An aspartate on a loop near the target's N terminus sits among charged and polar side chains from both chains of the starting antibody. The target is a cyclase from Rhodospirillales, and the binder is an Fv, a pair of heavy and light variable domains. All structures and binding effects described here come from prediction, not measurement.

Target sequence: MWTGDEADRPPLDIDARWIRVTEVRSPFVLFEFTIGDPDLTVELIMPYPAFEEFRRVQHAIVDISPEAAAPLRALAARTPAAVAM

Starting Fv: VH: DVQLQESGPSLVKPSQTLSLTCSVTGDSINSVILSWIRKFPGNRLEYMGYVLFNGATKYNPSLKSRISITRDTSKNQYYLDLNSVTTEDTATYYCANYDEDYWGQGTLVTVSA VL: DIVLTQSPATLSVTPGNSVSLSCRASQSISNKLHWYQQKSHESPRLLIKYASTLESGIPSRFRGRGRGTRFRLSINSVETEDFGMYFCQQRYQFPLTFGGGTKLEIK

Numbering is sequential along each chain. Binder residues are labelled heavy or light, and unlabelled residues belong to the target.

The aspartate is D15, which forms a salt bridge with light R91 and a hydrogen bond with light Y50. Nearby, D13 pairs with light K32 and R17 with heavy D99. The heavy chain also covers a largely nonpolar surface made of strand residues F33, I35, V42 and L44, loop residue L40, and helix residues F54 and V57. Each variant is compared with its parent, the best design up to that point.

## Variant 1: heavy A56R and Y98D

Swapping in heavy A56R and Y98D is predicted to leave a far weaker binder. In the parent, heavy A56 in CDR-H2 only grazes L40, while heavy Y98 in CDR-H3 lies against I35 and hydrogen-bonds to the I14 backbone. The variant has no reliable pose. An aspartate would give up the ring's packing and add negative charge near D15, but either swap could be responsible. Both are dropped.

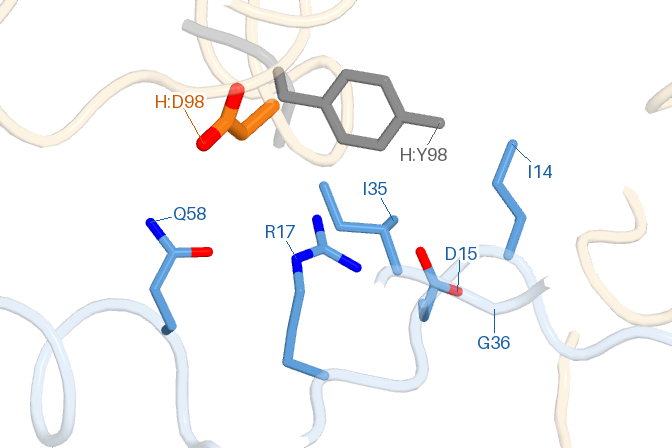
Heavy Y98D near target I14, D15, R17 and I35, with the old side chain gray, the new one orange and target residues blue. These views use one predicted model apiece and draw its polar contacts as dashes; the text goes by what most predictions agree on, which may be fewer bonds.

## Variant 2: heavy I29F

Relative to the parent, heavy I29F makes an equivalent binder in the model. The isoleucine, in CDR-H1, has no consistent contact. The phenylalanine lies against M46, A50, E53, F54 and V57, with a backbone hydrogen bond to Q58. However, heavy S28 and S31 lose their hydrogen bonds, heavy L52 leaves V42, and heavy D27 approaches the like-charged E53. Gains and losses appear to cancel, and the parent stays.

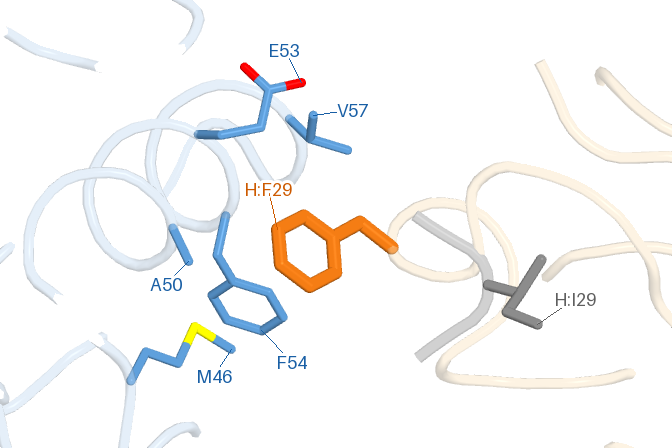
Heavy I29F beside target M46, A50, E53, F54 and V57, with the old binder laid onto the new pose.

## Variant 3: light R91L

For light R91L, the computed verdict is strongly detrimental. Leucine cannot reproduce the salt bridge between this CDR-L3 arginine and D15, and the model finds no dependable placement for the Fv. The charge pair probably helps anchor the light chain, and the arginine is retained.

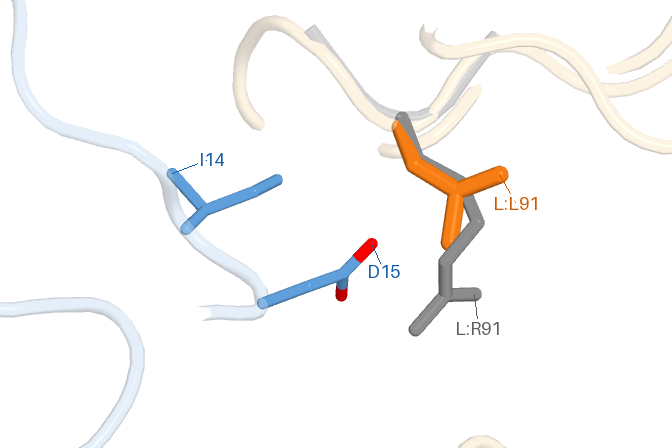
Light R91L near target I14 and D15, with the variant laid onto the parent's pose.

## Variant 4: light R91N

With light R91N, the predicted effect on binding is very unfavorable. Asparagine can donate hydrogen bonds, but it is short and uncharged, and again no trustworthy pose emerges. Polarity alone seems a poor substitute for arginine's reach and charge opposite D15. The swap is discarded.

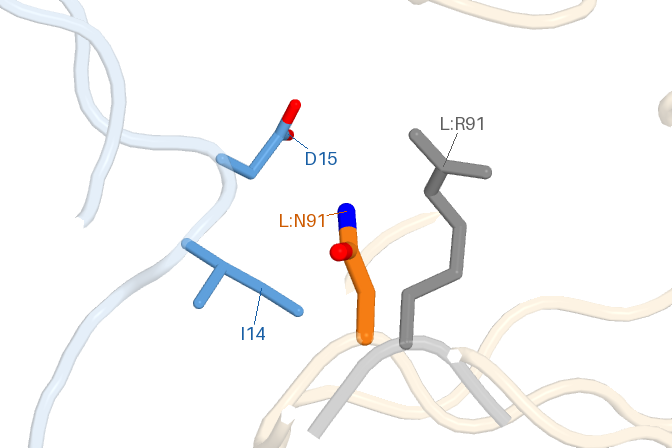
Light R91N near target I14 and D15.

## Variant 5: heavy Y50G

Introduced into the binder, heavy Y50G compromises the predicted affinity. This CDR-H2 tyrosine rests on L40, and without it the pose is uncertain. Glycine offers no side chain to cover the leucine and may also loosen the binder's own backbone. The parent is kept.

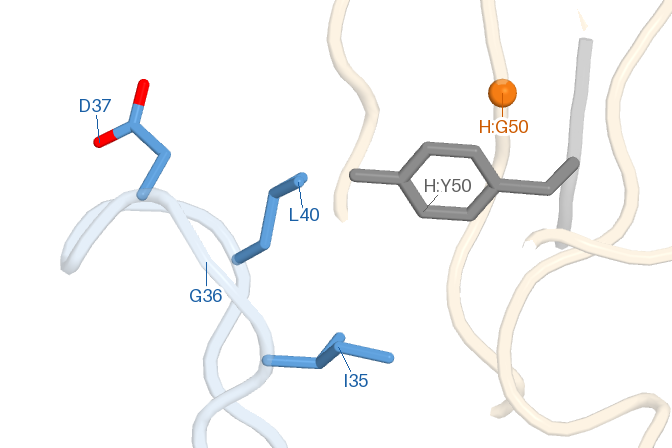
Heavy Y50G near target I35, D37 and L40.

## Variant 6: heavy G55R

Once heavy G55R is in the sequence, affinity is expected to be higher. The CDR-H2 glycine makes no lasting contact, whereas the arginine lies along V42 and hydrogen-bonds to the E43 backbone. Heavy N54 gives up its contact with V42, and heavy S28 adds packing against E53. Arginine plausibly suits this strand because its long stem covers nonpolar surface while it also donates a hydrogen bond. This variant becomes the parent.

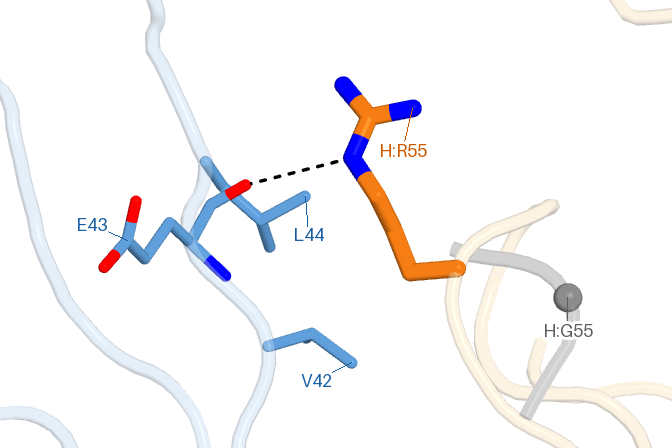
Heavy G55R beside target V42, E43 and L44.

## Variant 7: heavy I29F and N30R

Swapping in heavy I29F and N30R yields a stronger predicted binder. Heavy F29 again reaches M46 and the helix from A50 to Q58, while heavy position 30 merely trades a glancing contact with F54 for one with V57. Heavy V32 replaces heavy S31 against F54, and heavy L52 gains F33. Heavy S28 loses E53, which heavy D27 again approaches.

Since heavy I29F alone was neutral in the starting design, the gain may depend on heavy R30, on the inherited heavy R55, or on the combination. Both swaps are carried forward.

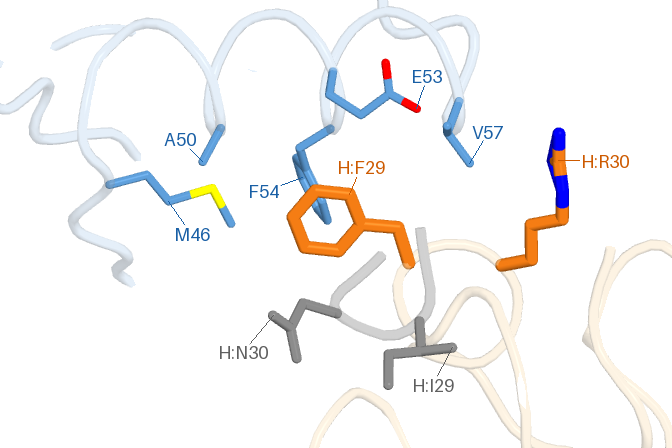
Heavy I29F and N30R beside target M46, A50, E53, F54 and V57.

## Variant 8: heavy S28P and light F94L

Relative to the parent, heavy S28P with light F94L is modelled as an equally good binder. Heavy position 28 has no steady contact as either serine or proline. In CDR-L3, light L94 settles against I14, which the phenylalanine only brushed. The closer contact brings no evident benefit, and neither swap is kept.

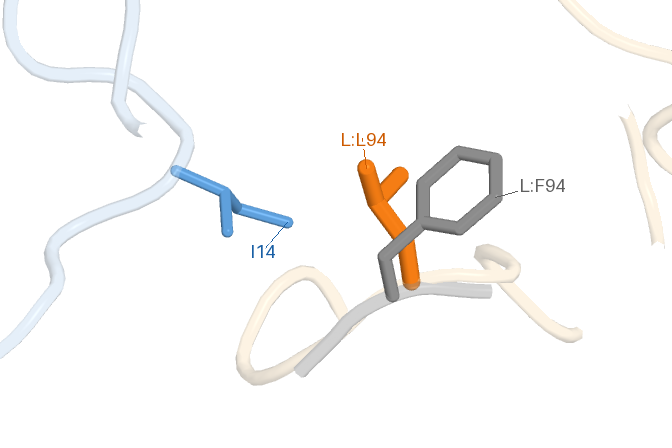
Light F94L beside target I14.

## Variant 9: heavy S28P

For heavy S28P alone, the computed verdict is inconsequential. The serine has already lost its hydrogen bond to E53, so proline has no contact to disrupt, and it makes none. This suggests that light F94L was also roughly neutral in the previous variant. The parent stands.

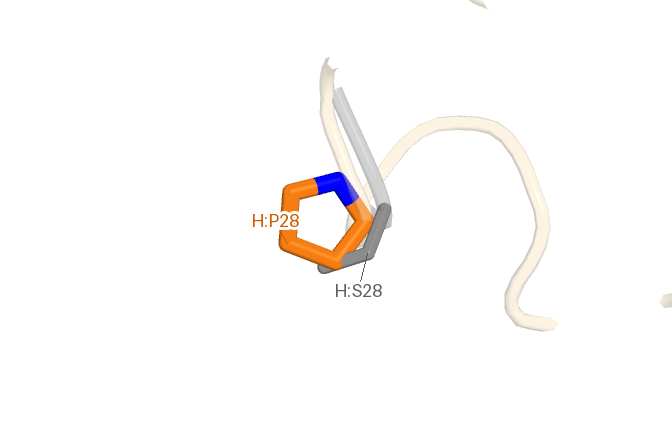
Heavy S28P, with no target residue close enough to be drawn.

## Variant 10: heavy F29S and D99E, light R91K and Y92K

Taking heavy F29S and D99E together with light R91K and Y92K, the binding prediction is very unfavorable. No pose can be trusted. Serine removes the ring that lay against the helix, and light Y92 had only skimmed P11, L12 and I14. The swaps at heavy 99 and light 91 preserve charge but alter the geometry available for pairing with R17 and D15. The causes cannot be separated, and the set is dropped.

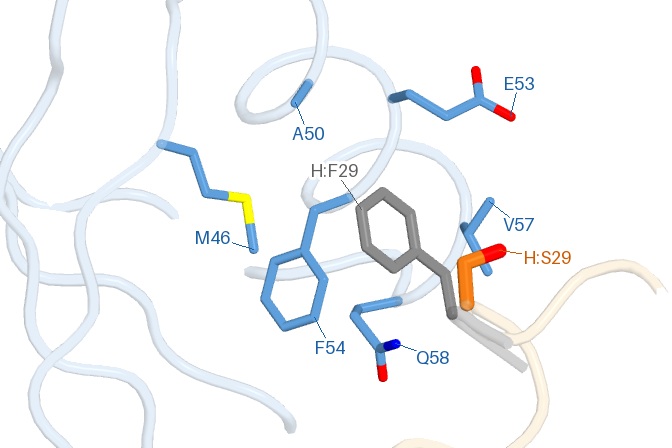
Heavy F29S near target M46, F54, V57 and Q58, with the variant laid onto the parent's pose.

## Variant 11: heavy F29Y and Y98R

Introduced together, heavy F29Y and Y98R reduce the modelled affinity. Heavy Y29 keeps E53, F54, V57 and the backbone bond to Q58 but loses M46 and A50, perhaps because its hydroxyl fits poorly there. Heavy R98 retains the contacts with I35 and the I14 backbone and turns packing on D15 into a salt bridge, while heavy R30 gains V57. The new charge pair evidently does not offset whatever the two swaps cost. Neither is adopted.

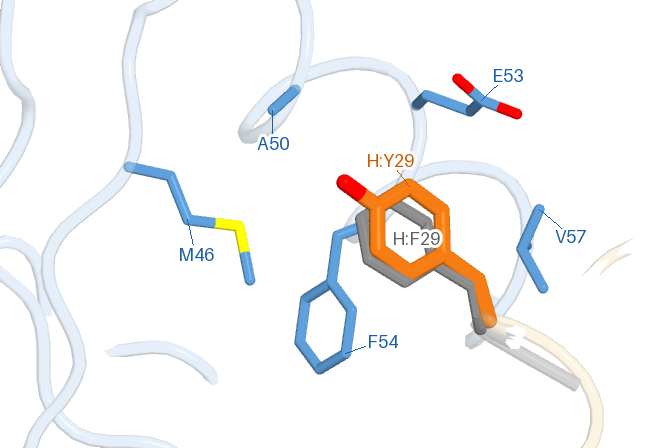
Heavy F29Y beside target M46, A50, E53, F54 and V57.

## Variant 12: heavy Y50L, light R91Y, Y92F and Q93R

With heavy Y50L and light R91Y, Y92F and Q93R in the sequence, affinity is expected to be lower. Heavy L50 still covers L40, light F92 meets P11, and light R93 has no regular partner. Light Y91 rests on I14 but forfeits the salt bridge to D15. That loss is the likeliest cause, given the earlier single swaps, although it is not isolated here. The parent remains.

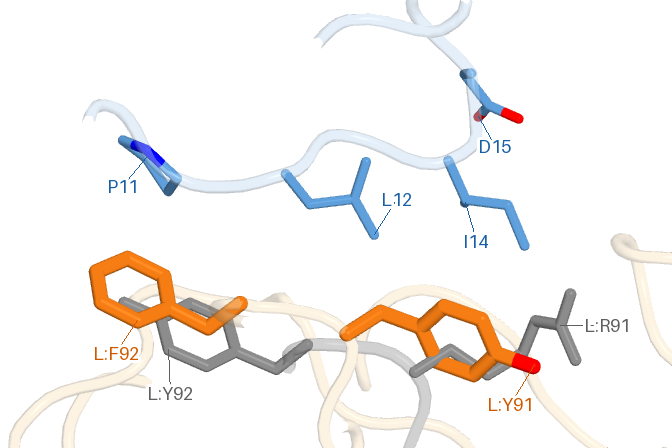
Light R91Y and Y92F beside target P11, L12, I14 and D15.

## Variant 13: heavy Y50V, light Y50T, F94L and L96Q

Swapping in heavy Y50V with light Y50T, F94L and L96Q is predicted to give a stronger binder. Heavy V50 maintains contact with L40, while heavy L52 gains L40 and T41 and heavy K58 adds packing on D37. Light L94 now lies against I14 and D37, and light Q96 presses on I14, which the leucine scarcely reached.

In exchange, light T50 in CDR-L2 gives up the tyrosine's hydrogen bond to D15, heavy Y98 slips off D15, and heavy V32 leaves F54. Smaller side chains may let the Fv fit more closely around I14 and L40, but no single swap can be credited. All four enter the parent.

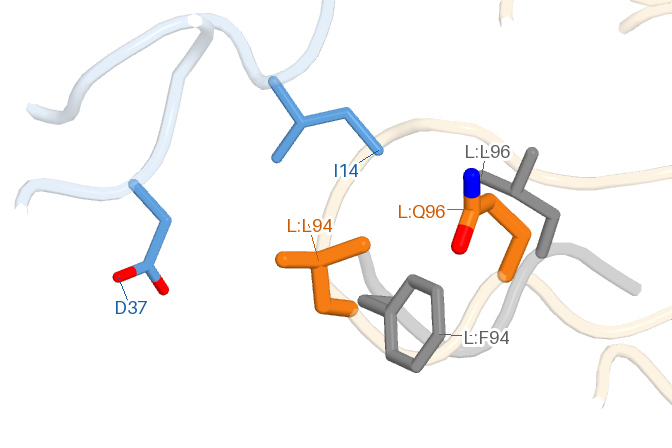
Light F94L and L96Q beside target I14 and D37.

## Variant 14: heavy F53R and Y98L

Relative to the parent, heavy F53R with Y98L makes a far poorer predicted binder. Heavy F53 in CDR-H2 had nestled against V42, L44 and F54, and heavy Y98 against I14 and I35. The Fv now adopts a different pose, with heavy R53 at D37 and heavy L98 lacking a steady partner. A charge is probably ill suited to the nonpolar patch, though the loss of either ring could explain the shift. Both swaps are rejected.

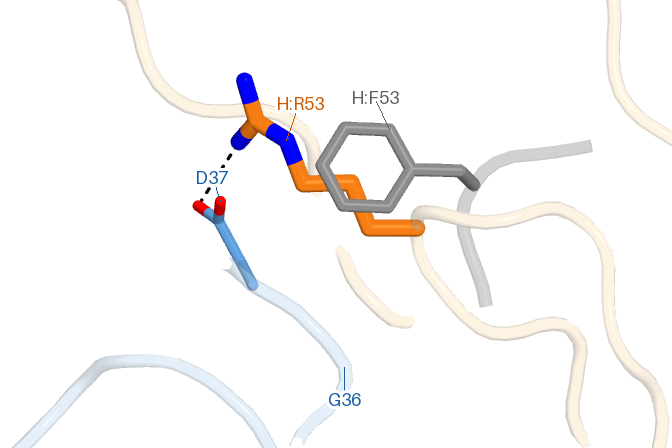
Heavy F53R near target G36 and D37, with the old binder laid onto the new pose.

## Variant 15: light K32R

For light K32R, the modelled verdict is neutral. The CDR-L1 lysine pairs with D13, and the arginine bridges both D13 and D15. The extra pairing may add little because light R91 already serves D15. The lysine stays.

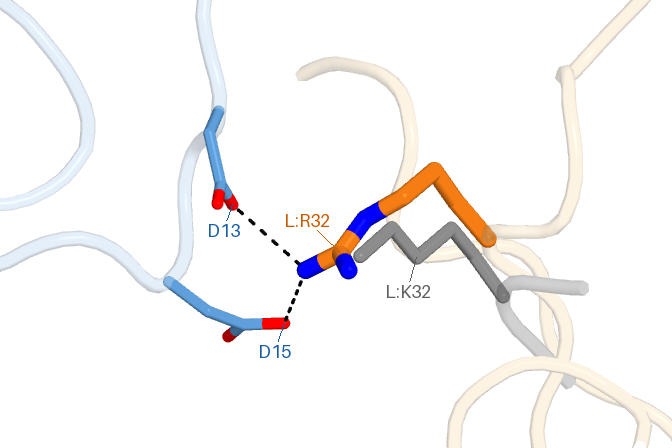
Light K32R beside target D13 and D15.

## Variant 16: heavy I33T, L52W and Y98A, light L94F

Combining heavy I33T, L52W and Y98A with light L94F, the computed outcome is strongly unfavorable. The model cannot place this variant with confidence. Threonine and alanine would thin the nonpolar cover that heavy I33 and Y98 give to F33, I35 and I14. Tryptophan may crowd the space where heavy L52 meets F33, L40, T41 and V42, and light F94 undoes an inherited swap beside I14 and D37. The individual effects are unresolved, and none is kept.

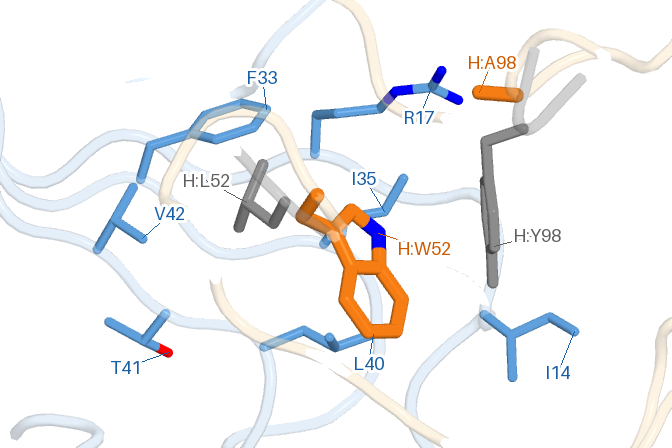
Heavy L52W and Y98A near target I14, F33, I35, L40 and V42, with the variant laid onto the parent's pose.

## The resulting design

The best design is variant 13, carrying heavy I29F, N30R, Y50V and G55R with light Y50T, F94L and L96Q. It is predicted to bind far better than the starting Fv, although its modelled interface is only moderately certain.

Final Fv: VH: DVQLQESGPSLVKPSQTLSLTCSVTGDSFRSVILSWIRKFPGNRLEYMGVVLFNRATKYNPSLKSRISITRDTSKNQYYLDLNSVTTEDTATYYCANYDEDYWGQGTLVTVSA VL: DIVLTQSPATLSVTPGNSVSLSCRASQSISNKLHWYQQKSHESPRLLIKTASTLESGIPSRFRGRGRGTRFRLSINSVETEDFGMYFCQQRYQLPQTFGGGTKLEIK

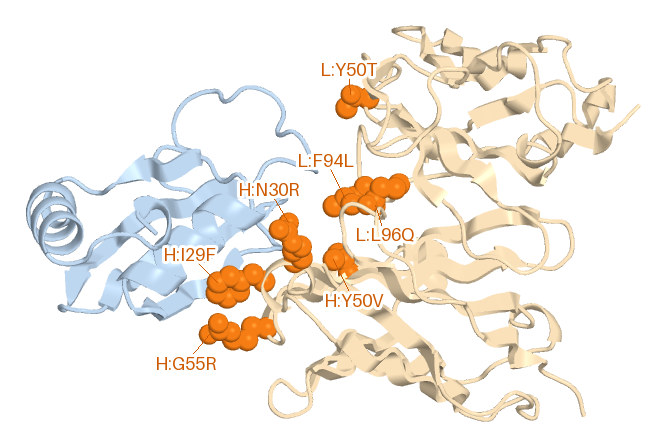
The whole final complex, with the target pale blue, the binder pale orange and side chains that differ from the start as orange spheres.

## What this target wants

The predictions favor arginine at light 91, opposite D15, and at heavy 55, along V42 and the E43 backbone. Single swaps support both choices. They also favor a side chain at heavy 50 to cover L40, where valine suffices in the final combination.

Evidence from combined swaps favors rings at heavy 29, 53 and 98: phenylalanine against the helix, phenylalanine on V42, L44 and F54, and tyrosine at I14 and I35. Aliphatic heavy I33 and L52 cover the strands, and light L94 and Q96 flank I14. Light 32 accepts lysine or arginine opposite D13, while heavy K58 pairs with D37 and D39, and heavy D99 with R17.

The predictions argue against an uncharged residue at light 91, glycine at heavy 50 and, less directly, replacing the heavy-chain rings with small or charged side chains. They give no reason to pursue extra salt bridges to D15 once light R91 is in place.